# Mutating a minibinder against a GntR-type helix-turn-helix protein

A glutamine on a target helix sits in the middle of this binding site, with small hydrophobic side chains and several positively charged residues nearby. The target is an HTH gntR-type domain-containing protein from Actinomycetes, possibly just one domain of it, and the binder is a helical miniprotein of 66 residues. Nothing here was measured: all structures and effects on binding are a model's predictions.

Target sequence: MIIYGPWVSIELDATRPKWRQVAEILRARIADGTYPPGSRIPAVVTLSAEFGIALVTAQKVTRALRDEGLIRTEIGMGSYVTGLPPR

Starting binder: GDEVVDILLAILERLMASDDEAEDEAIIQEIADVLPGAPDNAQEQLSRTYSPGFVGELFYRFRQRQ

In silico complex, binder last:
């Protein structure tokens, strides 16, 4: 666990759409292995609570990541990082 | 069948593509016009595409106003 290193707090720039900034943060977490391939990302309600954003805003985040192919949604299970080969 | 669910999905897809919070409000109001015709299982059907928490809030909010 990082004890508040370079990510001491999540600060959003009020001059840009919040959902774009949160999407950038989640892309970085996927890219650096914080969310490894096949792992589950936080649910929309958890993202809303973590970043202090509306549910519609958090839904836009997960939709953008899905459109980019970075995550896929399993009905009843959640959203998962792509990148594992089909079995 | 479920033509109303397909209409709701199309509206929600436009909402997801929006970068403009004022436009978001207008799109959300379109949901209110369509929602009365939705089948009883529409919430479950929409939850296959969108988060259950988000969908649940939409249905709760608009059904309270209706």
């Amino acid at each position: 666990m990082i004890i508040y290193g370079p990510w001491v707090s999540i600060e959003l720039d009020a001059t840009r759409p919040k959902w774009r900034q949160v999407a950038e943060i989640l892309r970085a977490r996927i890219a650096d292995g914080t969310y490894p391939p096949g792992s589950r990302i936080p649910a929309v309600v958890t993202l809303s609570a973590e970043f202090g954003i509306a549910l519609v805003t958090a839904q836009k985040v997960t939709r953008a990541l899905r459109d980019e192919g970075l995550i896929r949604t399993e009905i009843g299970m959640g959203s998962y990082v792509t990148g594992l080969p089909p079995r | 069948g479920d033509e109303v669910v397909d209409i709701l999905l199309a509206i929600l897809e436009r909402l997801m593509a929006s970068d403009d919070e004022a436009e978001d409000e207008a799109i959300i109001q379109e949901i209110a016009d369509v929602l009365p015709g939705a089948p009883d299982n529409a919430q479950e059907q929409l939850s296959r595409t969108y988060s259950p928490g988000f969908v649940g809030e939409l249905f709760y909010r608009f059904r309270q106003r209706q």

At the start, binder Met16, Tyr50 and Phe54 surround that glutamine, Gln59. Binder Leu15, Ser51, Phe54 and Glu57 cover the target's hydrophobic Val44, Leu55 and Val56. Binder Glu13, Asp19 and Asp24 form salt bridges with target Arg63, Arg20 and Lys60, respectively. Each mutant is made from the best design so far and compared with it.

Mutant 1. Owing to Leu15Ala/Tyr50Arg, the complex is predicted to weaken greatly. Binder Leu15, in helix 1, normally rests against target Val56, and loop residue Tyr50 against target Gln59. The mutant cannot be placed reliably, so we can only infer that alanine falls short of the valine, or that arginine is unwelcome on this basic surface.

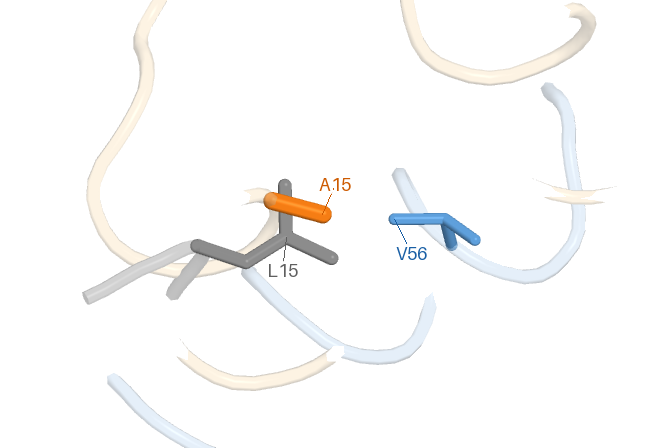
Binder Leu15Ala beside target Val56, with the old side chain gray, the new one orange and the target residue blue. Throughout, dashed lines are the polar contacts of just the one model drawn; the text follows the consensus of the predictions, so the two can differ.

Mutant 2. In terms of predicted binding, Met16Leu/Phe54Tyr is a large step backward. Binder Met16, in helix 1, lies along target Gln59 and Lys60, while Phe54, in helix 4, covers target Leu55, Val56 and Gln59. Both mutations look conservative, yet the binding mode becomes uncertain. Branched leucine may fit less well than flexible methionine, or the tyrosine hydroxyl may be buried without a partner.

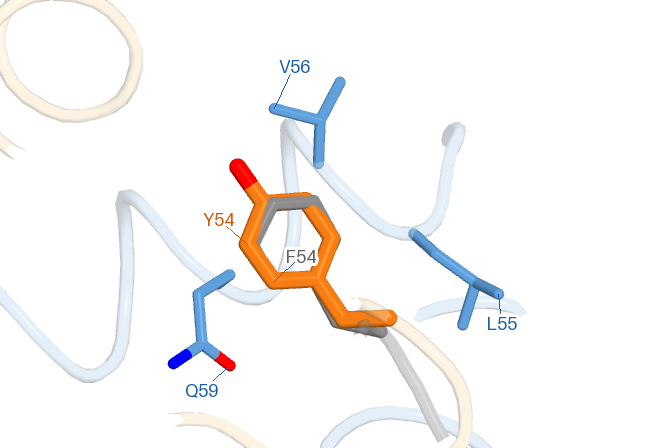
Binder Phe54Tyr with target Leu55, Val56 and Gln59.

Mutant 3. Relative to the best design so far, Arg48Val/Tyr50Thr/Phe54Met sharply weakens the modelled association. Binder Arg48, in helix 3, only grazes target Ile75, so losing both aromatic rings around target Gln59 is the likelier cause. The mutant has no dependable geometry in which to check this.

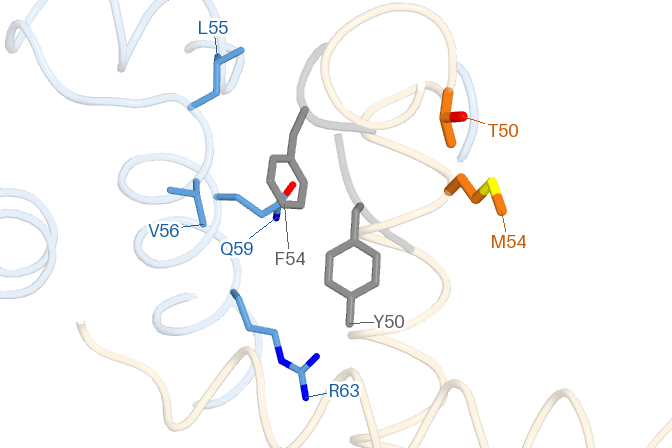
Binder Phe54Met and Tyr50Thr, overlaid on the earlier pose, with target Leu55, Val56, Gln59 and Arg63.

Mutant 4. Glu13Asp/Tyr50Leu/Phe54Asp is expected to render the binder far less potent at binding the target. Its placement becomes unclear. Shortening binder Glu13 in helix 1 could strain the salt bridge to target Arg63, and leucine lacks the tyrosine's flat face. Aspartate at 54 would also put a charge against hydrophobic side chains, which is usually costly.

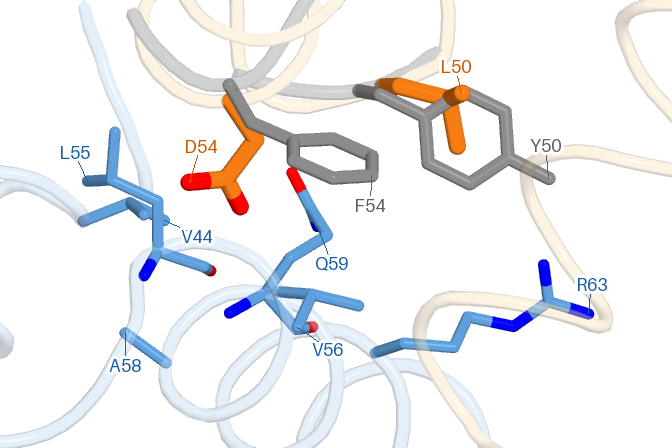
Binder Phe54Asp and Tyr50Leu, overlaid on the earlier pose, with target residues including Leu55, Val56 and Gln59.

Mutant 5. After Asp19Ser/Arg48His, the binder is predicted to bind about as before. Binder loop residue Asp19 hydrogen-bonds to target Trp19 and pairs with Arg20, whereas serine merely brushes target Pro17 and Trp19. Histidine at 48 stays as peripheral as arginine. The contacts do not explain why losing the polar bonds costs so little, and the starting design is retained.

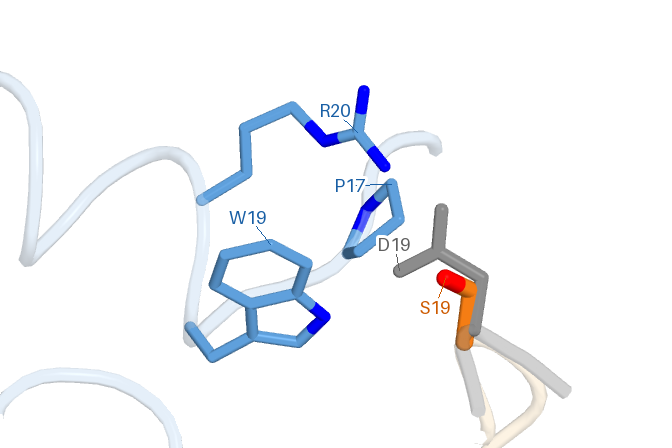
Binder Asp19Ser with target Pro17, Trp19 and Arg20.

Mutant 6. Owing to Asp24Thr/Phe54Ile, the modelled complex weakens severely. No trustworthy arrangement emerges. Neutral threonine cannot reproduce the salt bridge from binder Asp24, in helix 2, to target Lys60. Isoleucine remains hydrophobic, but it branches near the backbone and may not fill the ring's space.

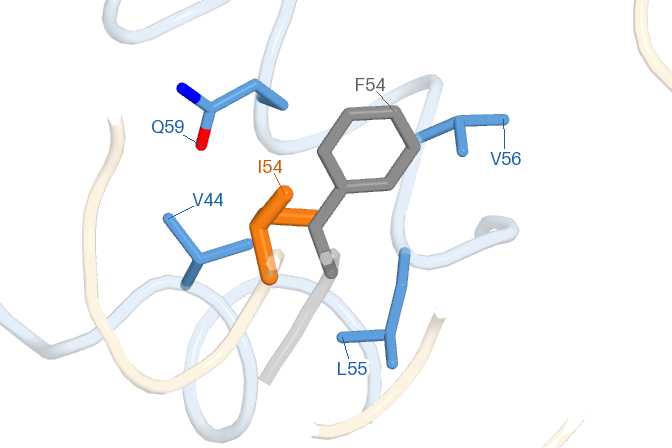
Binder Phe54Ile with target Val44, Leu55, Val56 and Gln59.

Mutant 7. In terms of computed binding, Tyr50Gly/Glu57Leu is a step backward. Glycine removes the binder side chain lying on target Gln59 and may loosen the loop. Binder Glu57, in helix 4, leans on target Leu55, so leucine seems a reasonable replacement, but the mutant's position is too uncertain to judge that contact.

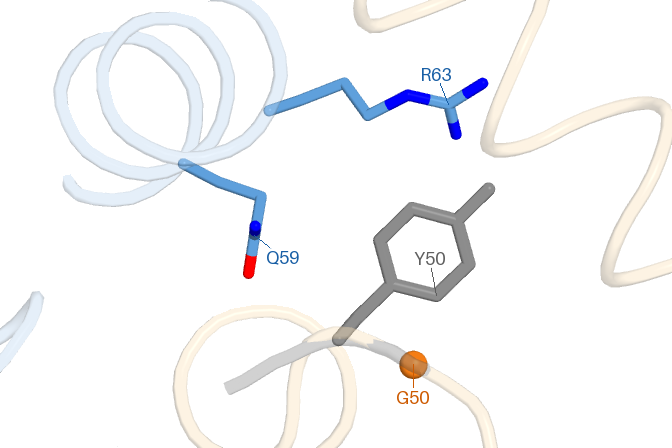
Binder Tyr50Gly, overlaid on the earlier pose, with target Gln59 and Arg63.

Mutant 8. Relative to the best design so far, Asp19Arg/Glu57Ala greatly weakens the predicted association. The binder finds no clear orientation. Serine was tolerated at 19, so arginine may do harm through its bulk or by repelling target Arg20. Alanine at 57 also offers less surface to target Leu55.

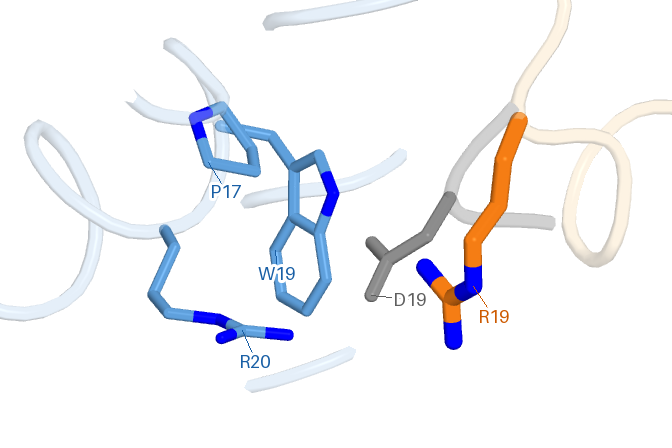
Binder Asp19Arg with target Pro17, Trp19 and Arg20.

Mutant 9. Met16Gln/Gly53Phe/Phe54Asn is predicted to render the binder much less potent at binding. Polar amides replace hydrophobic groups around target Gln59, and a bulky ring replaces binder Gly53 of helix 4, which skims target Val45 and Leu55. Lost burial and crowding are both plausible, though the mutant's placement is unreliable.

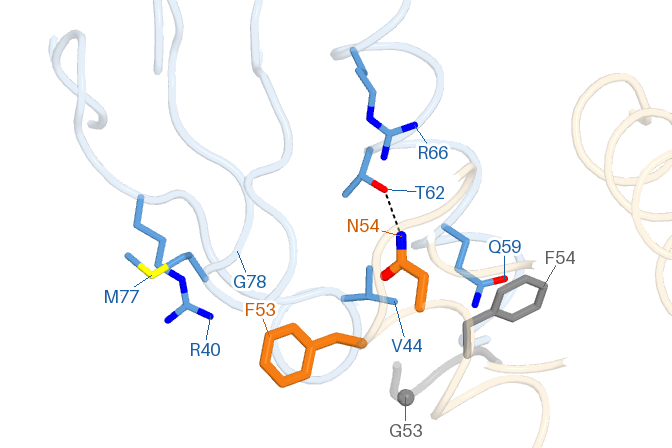
Binder Phe54Asn and Gly53Phe with target residues including Val44, Gln59 and Arg66.

Mutant 10. After Ser51Ala/Gly53Ala, the binder is expected to bind tighter. Like serine, alanine at loop position 51 sits against target Val44 and hydrogen-bonds through its backbone to target Gln59. Binder Ala53 still only skims target Val45 and Leu55. With these contacts unchanged, the gain may come from a steadier helix 4 or a less polar neighbor for the valine. Both mutations are carried forward.

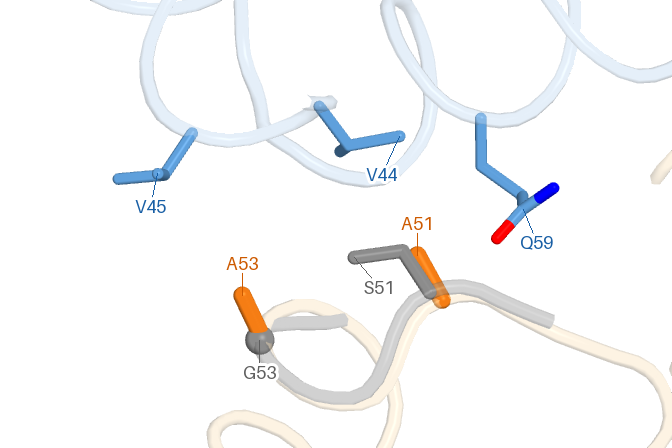
Binder Ser51Ala/Gly53Ala with target Val44, Val45 and Gln59.

Mutant 11. Owing to Ala53Ile/Phe54Thr, the complex is computed to weaken greatly. Binder Ile53 now presses on target Val44 and Leu55. Binder Thr54 keeps target Val56 and Gln59, even hydrogen-bonding to the latter, but loses Leu55. The new contacts apparently cannot replace the broad phenyl ring, although isoleucine could carry its own cost.

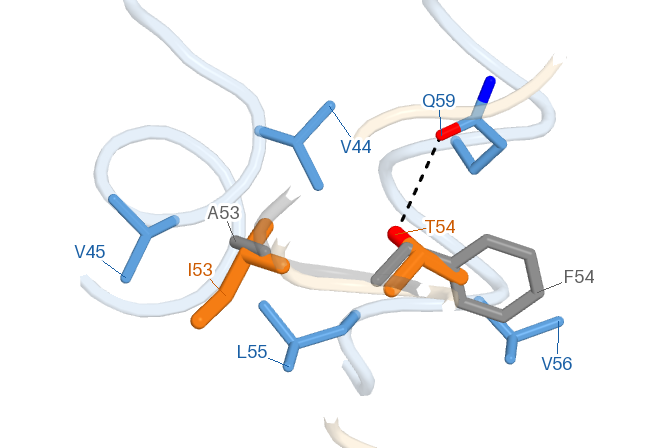
Binder Ala53Ile/Phe54Thr with target Val44, Val45, Leu55, Val56 and Gln59.

Mutant 12. In terms of predicted binding, Thr49Gly/Ala51Ser is neither a gain nor a loss. Binder Thr49, in helix 3, began with a backbone hydrogen bond to target Arg66 but by now only grazes it, as does glycine. Serine at 51 keeps alanine's contacts. This hints that Gly53Ala mattered more in mutant 10, without isolating it. Neither new mutation is kept.

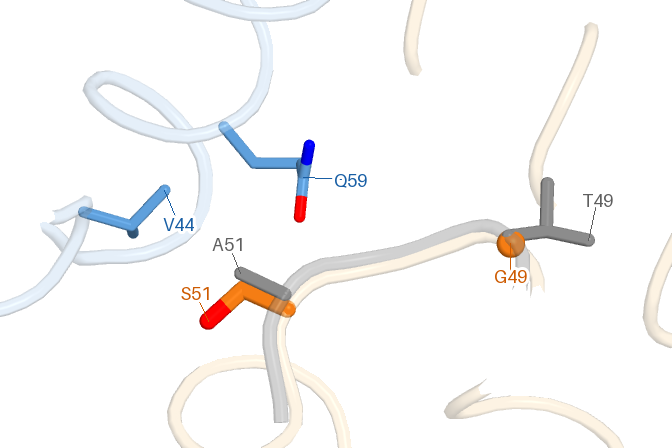
Binder Thr49Gly/Ala51Ser with target Val44 and Gln59.

Mutant 13. Relative to the best design so far, Glu13Arg/Met16Arg drastically weakens the modelled association. Binder Glu13 pairs with target Arg63, and Met16 now lies against target Gln59, Lys60 and Arg63. Arginines here would face positive charges, and repulsion probably explains why no convincing complex is found.

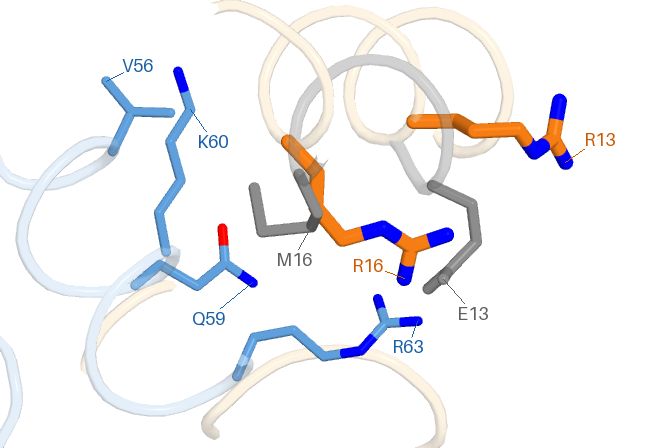
Binder Glu13Arg/Met16Arg with target Val56, Gln59, Lys60 and Arg63.

Mutant 14. Ala32Val/Thr49His is predicted to render the binder more potent at binding. Binder position 32, in helix 2, makes no lasting target contact before or after, and His49 only brushes target Arg66. However, binder Ile28, a helical turn from 32, now settles against target Val56. Valine may adjust the helix's packing, but the credit belongs to the pair, and both are carried forward.

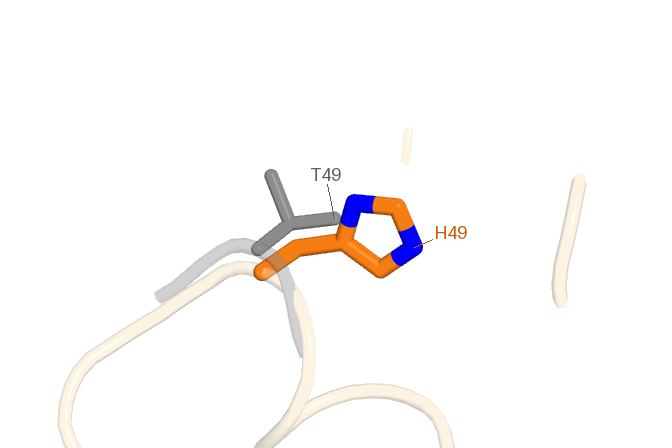
Binder Thr49His, with no target residue close enough to draw.

Mutant 15. After Leu35Ile/Gly37Ser, the binder is expected to bind much as before. Both positions are in binder helix 2, and neither engages the target consistently in either form. The fold seems to absorb these modest changes, which are not kept.

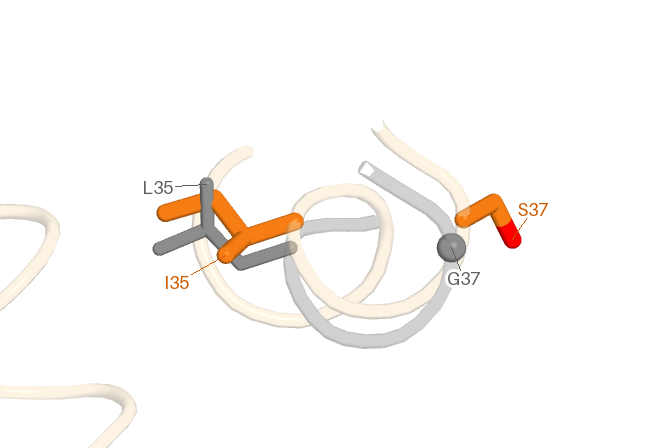
Binder Leu35Ile/Gly37Ser, with no target residue near enough to show.

Mutant 16. Owing to Asp19Leu/Tyr50Leu, the predicted complex weakens sharply. Binder Leu19 rests on target Trp19 but gives up the hydrogen bond to it, the salt bridge to Arg20 and contact with Pro17. Binder Leu50 still meets target Gln59. Since serine at 19 shed the same polar bonds harmlessly, suspicion falls on the missing tyrosine ring, or on leucine's greasy bulk beside a charge.

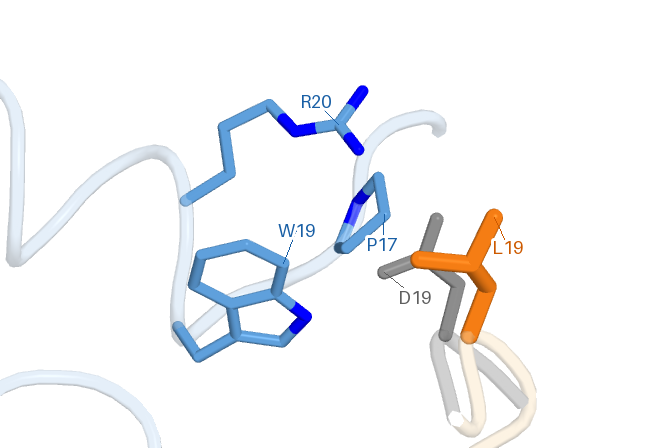
Binder Asp19Leu with target Pro17, Trp19 and Arg20.

Mutant 17. In terms of computed binding, Ile7Glu/Asp20Ser/Pro36Ala is an improvement. These binder positions, in helix 1, the following loop and helix 2, make no persistent target contact before or after, so their contacts do not explain the gain. Removing proline may regularize helix 2, and serine may reshape the loop. All three are kept.

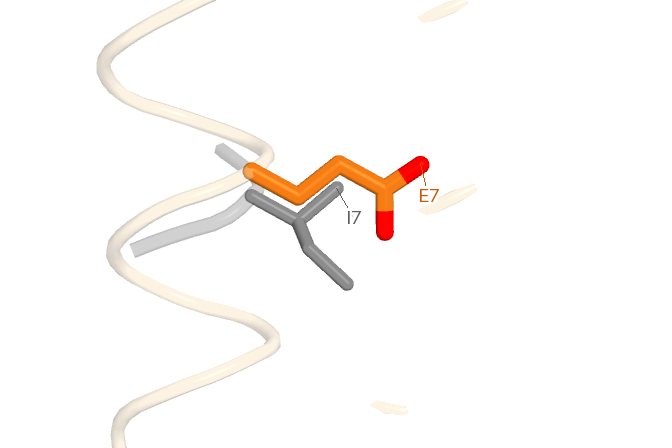
Binder Ile7Glu, with no target residue within drawing range.

Mutant 17 is the best design overall, predicted to bind far better than the start, with a confidently modelled interface. It carries Ile7Glu/Asp20Ser/Ala32Val/Pro36Ala/Thr49His/Ser51Ala/Gly53Ala and also shows a salt bridge from binder Glu21 to target Lys18.

Final binder: GDEVVDELLAILERLMASDSEAEDEAIIQEIVDVLAGAPDNAQEQLSRHYAPAFVGELFYRFRQRQ

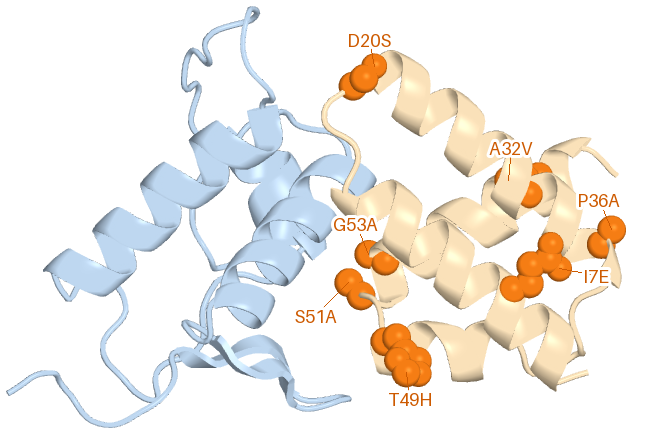
The final complex, with the target pale blue, the binder pale orange and side chains that differ from the start as orange spheres.

For this target, the predictions favor a hydrophobic center with an acidic rim. The center uses binder Phe54, Tyr50 and Met16 around target Gln59, binder Leu15 and Ile28 on target Val56, and a small residue at binder position 51 whose backbone reaches the glutamine. Every mutant replacing Phe54, Tyr50 or Met16 fares worse, although each carries other mutations too. At the rim, binder Glu13, Asp19, Glu21 and Asp24 meet target Arg63, Arg20, Lys18 and Lys60, with serine tolerated at 19, while binder Glu57 flanks target Leu55.

The predictions disfavor arginine facing this basic surface, smaller or more polar replacements for the aromatic rings, and bulky residues at binder position 19. They favor keeping the central side chains intact and making modest changes beside and behind them.